User: A site that mixes greasy side chains with charged ones poses a chemical problem: how can a binder cover the former without stranding the latter away from water? My target is the BRCT domain of Mycobacterium leprae DNA ligase, and my binder is a nanobody, numbered sequentially rather than by an antibody scheme.

Target: SVLPTCEGLTIVVTGSLAGFSRDDAKEAIVARGGKVAGSVSKKIAYVVVGDLPGYKYDKAVELGVPILNEDGFRLLLEQGPPVQQVVD

Starting nanobody: QVQLQESGGGLVQAGGSLRLSCAASGRTSVLNGMGWFRQAPGKEREFVTAIDWSRGYTNYADSVKGRFTISRDNAKNTAYLQMNSLKPEDTAVYYCAGSIFSLVRGPEQYPYWGQGTQVTVSS

A model of the two together, with the target as the first chain:
Amino acid sequence: SVLPTCEGLTIVVTGSLAGFSRDDAKEAIVARGGKVAGSVSKKIAYVVVGDLPGYKYDKAVELGVPILNEDGFRLLLEQGPPVQQVVD
Amino acid sequence: QVQLQESGGGLVQAGGSLRLSCAASGRTSVLNGMGWFRQAPGKEREFVTAIDWSRGYTNYADSVKGRFTISRDNAKNTAYLQMNSLKPEDTAVYYCAGSIFSLVRGPEQYPYWGQGTQVTVSS
């Protein structure tokens, strides 16, 4: 009974997250309609970066794939991709 | 939430320089990137530059590459835009923007915005 905030998104998680084990992060994404990939490509919606992320961080920068920190990942899970509010 | 406040805008002669600042306050731990956009009268808001919060990677629009430099001070939660070799075409309202994502170029990917600061470059 979680909202499908990751519907249609393929996400790479790299490095160590303080509040998620590797499996917890995968389960959270899948439960919300997302997919987890092991490699960074232009098809990836987001790369979630924890501590010591290694070469996947640099690959995300090279390919222009958006990068989230852990707090941003929590917001993604809760609220989905950010939406800009229209102000008159 | 996150509040952004720009400063440093003004009137400058062509060839001159200005330095803009953008101070972030509030729940800043969610920010993973900051950027600058600008909007001239009658034109759409355009991407200028962005900086990655964690490792400082940068991305520049072709029109400003080599003339503008973005930087940040993590301890102060502040981003800076050094604008050199200014041209009348750079005249615009400059907006600081913040995102939970880094290295994004679309304004729709930035949920947090400052009020804007006017930069006017006279010939």

Reply: All structures and outcomes here are computed rather than measured, with each substitution judged by how a prediction model rates the interface. Each step alters the template, meaning the best nanobody so far.

User: The starting design has no reliable placement on the target, so its CDR3 residue L103 has no defined partners. What does L103→F do?

Reply: It is predicted to boost binding and becomes the template. F103 rests against target V61 and I67, where a broad ring probably covers nonpolar surface better than leucine.

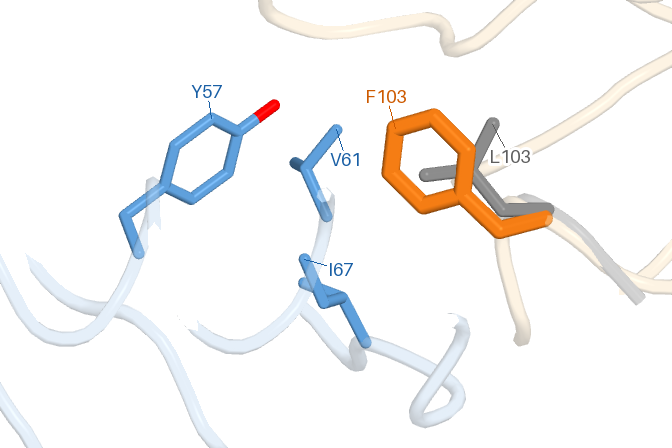
L103→F with target Y57, V61 and I67; close-ups show the old side chain in gray, the new in orange and target residues in blue. Here and below, any dashes link polar atoms that lie close in one sampled model; the description keeps to bonds found in a majority of the models.

User: Next door, S102 forms a backbone-to-backbone hydrogen bond with target I67. What about S102→T?

Reply: Predicted affinity falls sharply, and the nanobody loses its defined placement. Threonine's extra methyl may crowd the closely paired backbones. Serine stays.

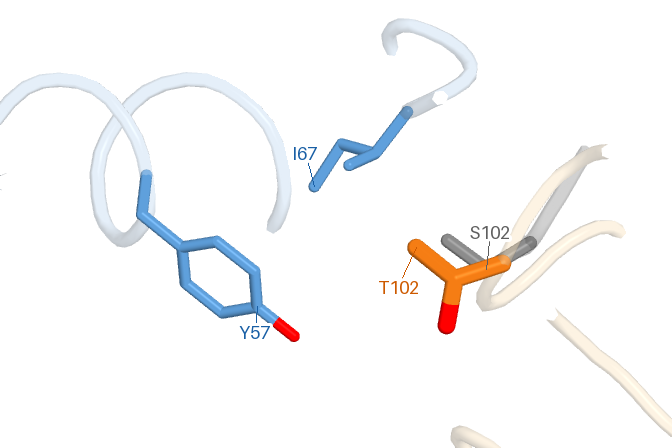
S102→T with target Y57 and I67.

User: F103 lies against target V61 and I67. How does F103→I fare?

Reply: It is inferior by the score, with no dependable binding geometry. Neither isoleucine nor leucine matches phenylalanine, suggesting that ring shape or size matters beyond greasiness.

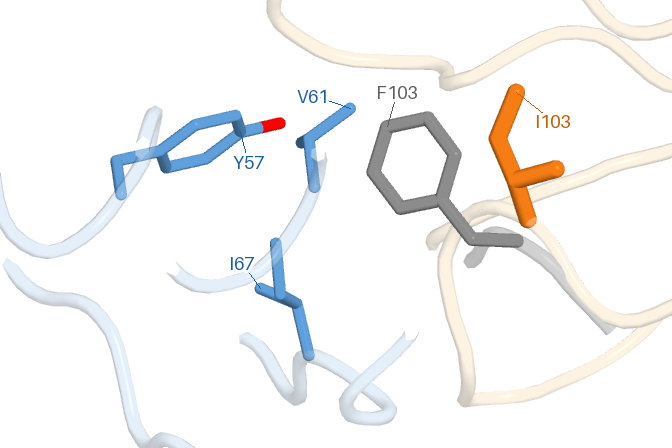
F103→I with target Y57, V61 and I67.

User: In CDR1, S29 hydrogen-bonds to target N69 through its backbone, and both touches and hydrogen-bonds to target D71. And S29→G?

Reply: That is a predicted loss. The N69 bond survives, but the D71 contacts go. In CDR3, F103 leaves target I67 and V104 leaves target P66, although P111 gains a backbone bond with target Q85. Glycine may loosen the loop and shift the fit.

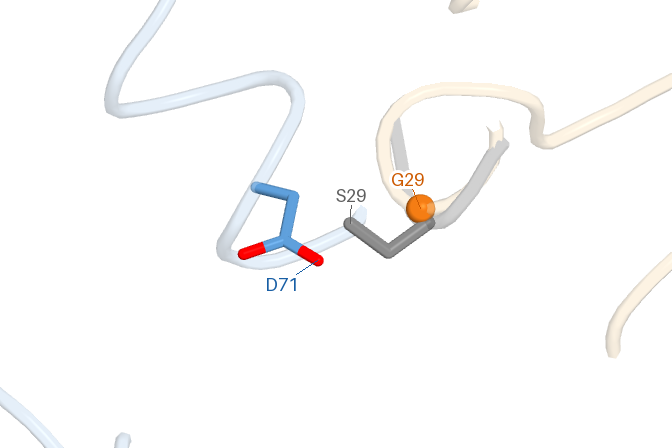
S29→G with target D71.

User: F101 in CDR3 nestles among target Y46, P66, L68 and P82. What happens with F101→R?

Reply: A large predicted loss follows, and the model cannot settle on a complex. This largely nonpolar patch probably offers little to compensate for burying a charge.

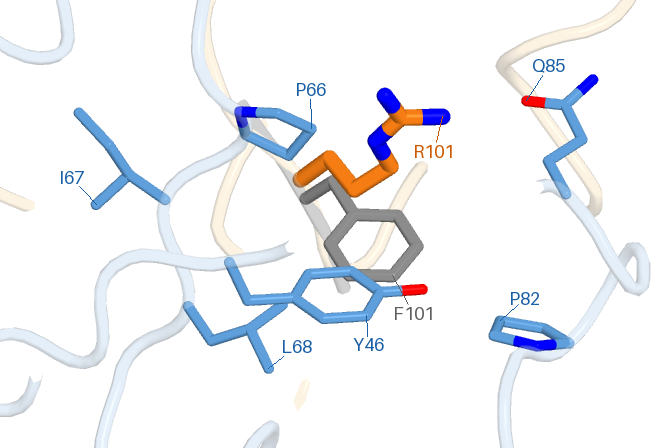
F101→R with target Y46, P66, L68 and P82.

User: Consider I100→V + F101→Y + P107→S in CDR3. I100 grazes target I67, L68, G72 and L75, F101 occupies that same patch, and P107 touches target V86.

Reply: Together they are predicted to impair binding severely, leaving no trustworthy placement. Lost nonpolar bulk, an added hydroxyl or a looser loop could each contribute, but this step cannot separate them.

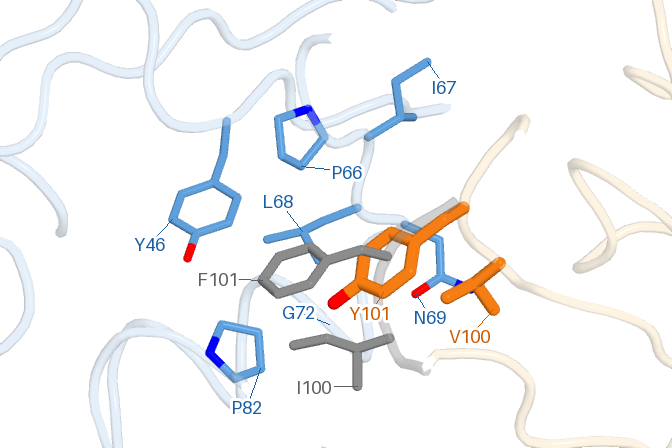
I100→V + F101→Y with target Y46, P66, L68 and P82.

User: N32 in CDR1 hydrogen-bonds to the backbone of target I67 and leans on target L68. What does N32→D bring?

Reply: Predicted affinity drops steeply, and the docking becomes uncertain. Asparagine can donate a hydrogen bond to a backbone carbonyl, whereas aspartate cannot and adds a charge, which likely explains the drop.

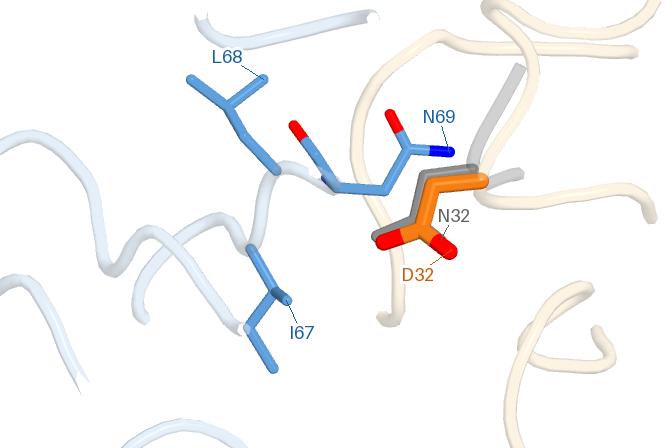
N32→D with target I67, L68 and N69.

User: How about S29→K + P107→R + P111→M? S29 engages target N69 and D71, while in CDR3, P107 touches target V86 and P111 touches target P82.

Reply: The combination is a predicted gain, and all three are carried forward. K29 keeps the backbone bond to N69 and lies against D71 without hydrogen-bonding to it. M111 still covers P82, R107 finds no lasting partner, and binder V104 leaves target P66. Added positive charge may suit this acidic target, but no single substitution can take the credit.

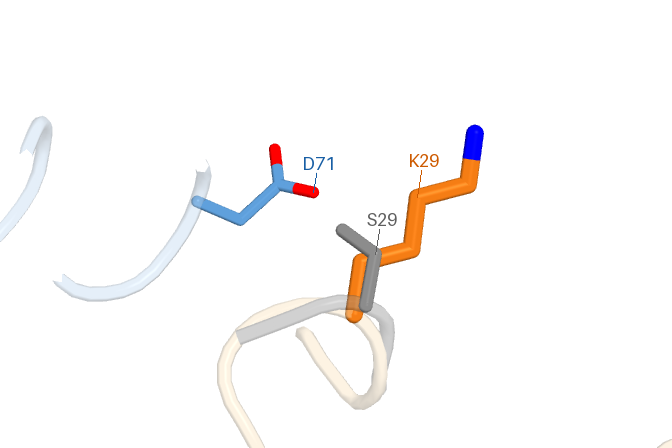
S29→K with target D71.

User: The nanobody's own Y57, in CDR2, rests on the target's Y57. What comes of Y57→D in the binder?

Reply: This is predicted to improve binding and joins the template. D57 makes no persistent target contact, so the contacts do not explain the gain, though the tyrosine pairing appears dispensable.

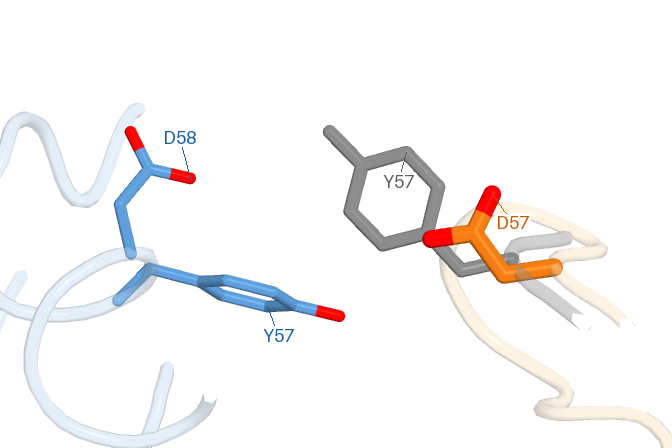
Binder Y57→D with target Y57 and D58.

User: K29 has its backbone bond to target N69 and lies along target D71. And K29→N?

Reply: Predicted affinity falls, so lysine stays. Yet N29 keeps both contacts and adds a hydrogen bond to D71, while binder E108 and W113 reach target Q84 and Q85. Lysine's charge near D71 may be worth more than a neutral hydrogen bond.

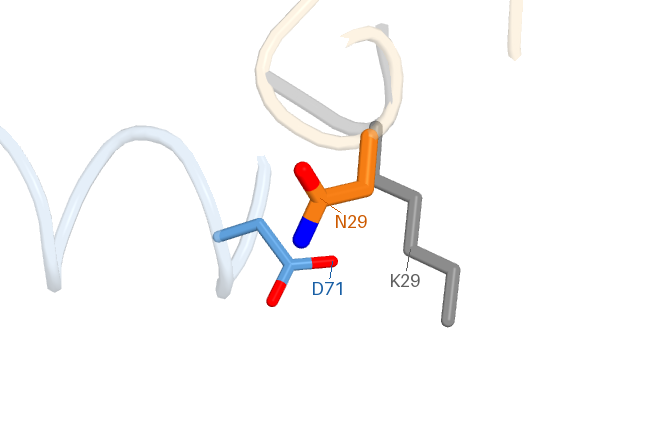
K29→N with target D71.

User: Take R55→I + I100→T + F103→L. R55 in CDR2 touches target Y57 and forms a salt bridge with target D58. I100 now rests on target L68 and P82, and F103 on target Y57, V61 and I67.

Reply: The set is far inferior by the score. I55 keeps Y57 but loses the salt bridge, T100 only skims its surroundings, and L103 merely brushes Y57. Binder M111 gains a backbone bond with target Q85. Several anchors seem to weaken at once, so the blame cannot be apportioned.

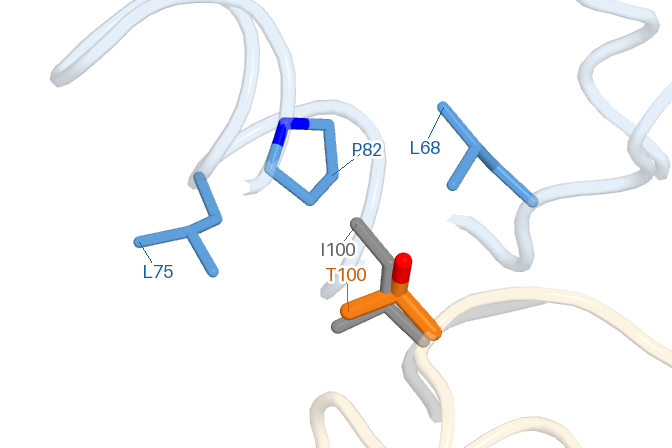
I100→T with target L68, L75 and P82.

User: What about I100→L + F101→Y + E108→Q in CDR3? I100 contacts target L68 and P82, F101 sits among target Y46, P66, L68 and P82, and E108 grazes target Q84.

Reply: Predicted binding is essentially unchanged, and the template stands. L100 trades L68 for target L75 while keeping P82, Y101 retains the phenylalanine's partners, and Q108 still brushes Q84. Tyrosine can apparently fit here, so it may not have caused the earlier loss by itself.

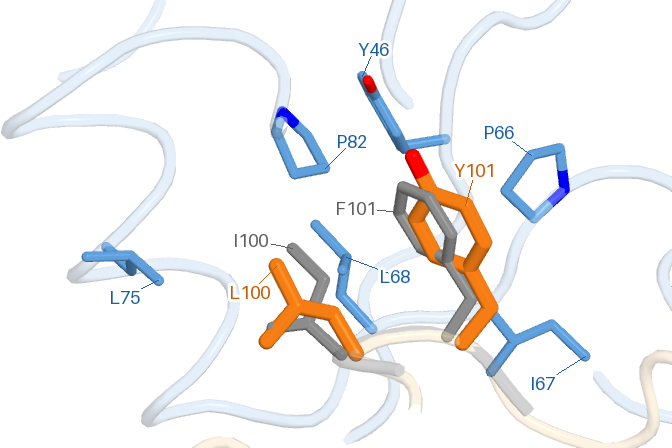
I100→L + F101→Y with target Y46, P66, L68, L75 and P82.

User: With F101 still against target Y46, P66, L68 and P82, what does F101→L do?

Reply: It is predicted to diminish binding greatly. L101 keeps Y46, P66 and L68 but loses P82, while binder V104 regains P66. An aromatic ring seems necessary to span the whole patch.

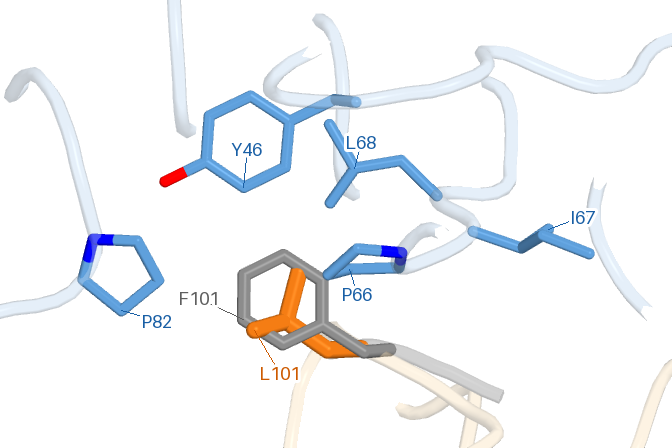
F101→L with target Y46, P66, L68 and P82.

User: L31 in CDR1 hydrogen-bonds to target N69 through its backbone. How does L31→Q compare?

Reply: It is a predicted loss, although that bond persists. The contacts give no explanation; leucine might help support the loop's shape.

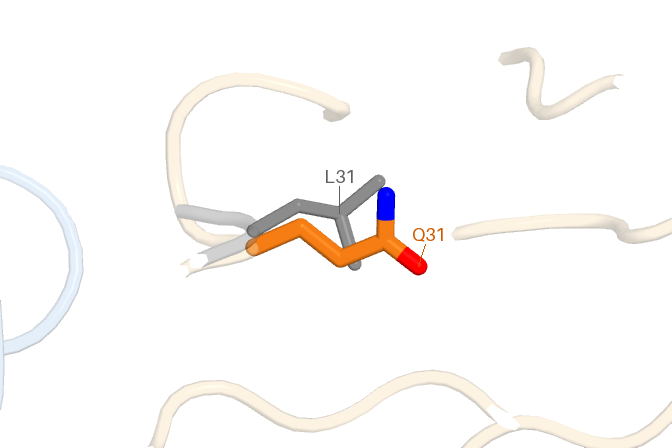
L31→Q, with no target residue close enough to draw.

User: Consider N32→H + F101→Y + Y112→K. N32 bonds to the backbone of target I67 and now touches target N69. F101 covers its usual patch, and Y112 in CDR3 skims target L75.

Reply: Predicted affinity falls a long way, and no convincing complex emerges. Since Y101 is tolerated in another combination, suspicion falls on the bulkier H32 or the charged K112, but neither is isolated.

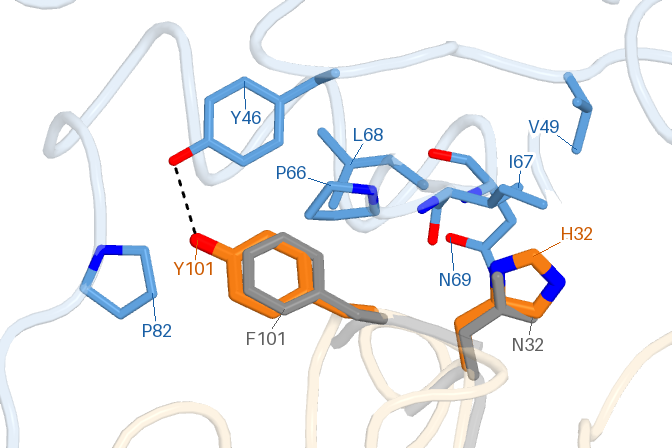
N32→H + F101→Y with target Y46, I67, L68, N69 and P82.

User: Y110 in CDR3 lightly brushes target Q84. What about Y110→N?

Reply: Predicted binding holds about level, and the template is kept. N110 has no stable target contact, suggesting that this fringe interaction contributes little.

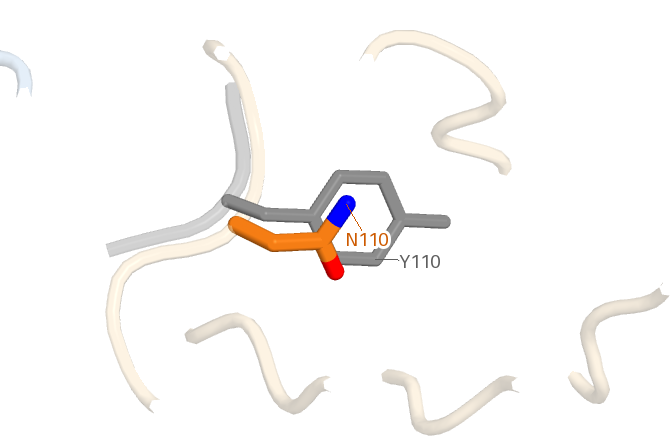
Y110→N, with no target residue close enough to draw.

User: Which design is best overall?

Reply: The one carrying S29→K + Y57→D + L103→F + P107→R + P111→M. It is far superior to the start by the score, though its predicted interface is only moderately confident.

Final nanobody: QVQLQESGGGLVQAGGSLRLSCAASGRTKVLNGMGWFRQAPGKEREFVTAIDWSRGDTNYADSVKGRFTISRDNAKNTAYLQMNSLKPEDTAVYYCAGSIFSFVRGREQYMYWGQGTQVTVSS

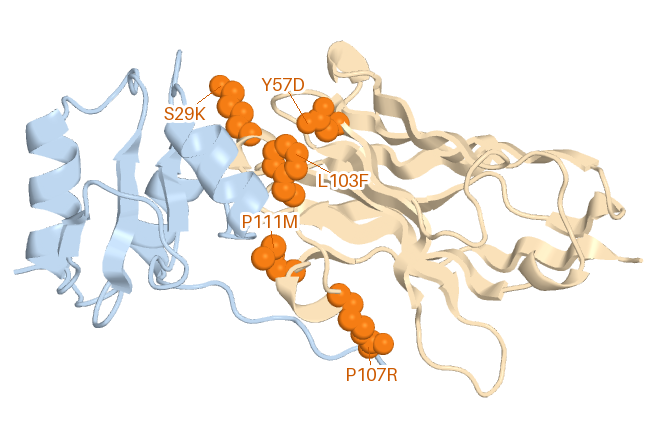
The final complex, with the target pale blue, the binder pale orange and side chains that differ from the start as orange spheres.

User: So what does this target want from a binder?

Reply: The predictions favor two aromatic anchors in CDR3: position 101 over target Y46, P66, L68 and P82, and phenylalanine at 103 against target Y57, V61 and I67. Between them, a small serine at 102 pairs backbones with target I67. Nonpolar binder residues I100 and M111 add coverage around target P82.

In CDR1, they favor asparagine at 32 to bond with the target I67 backbone, leucine at 31, and lysine at 29 beside target D71, with the backbones of 29 and 31 holding target N69. The model also shows salt bridges from binder R27 and R55 to target E78 and D58, and binder V30 against target D71, G72 and L75, though none is tested alone. Binder position 57 does better as aspartate than tyrosine, and 110 seems tolerant.

The predictions disfavor aliphatic replacements for either ring, arginine at 101, threonine at 102, aspartate at 32, glutamine at 31, and glycine or asparagine at 29.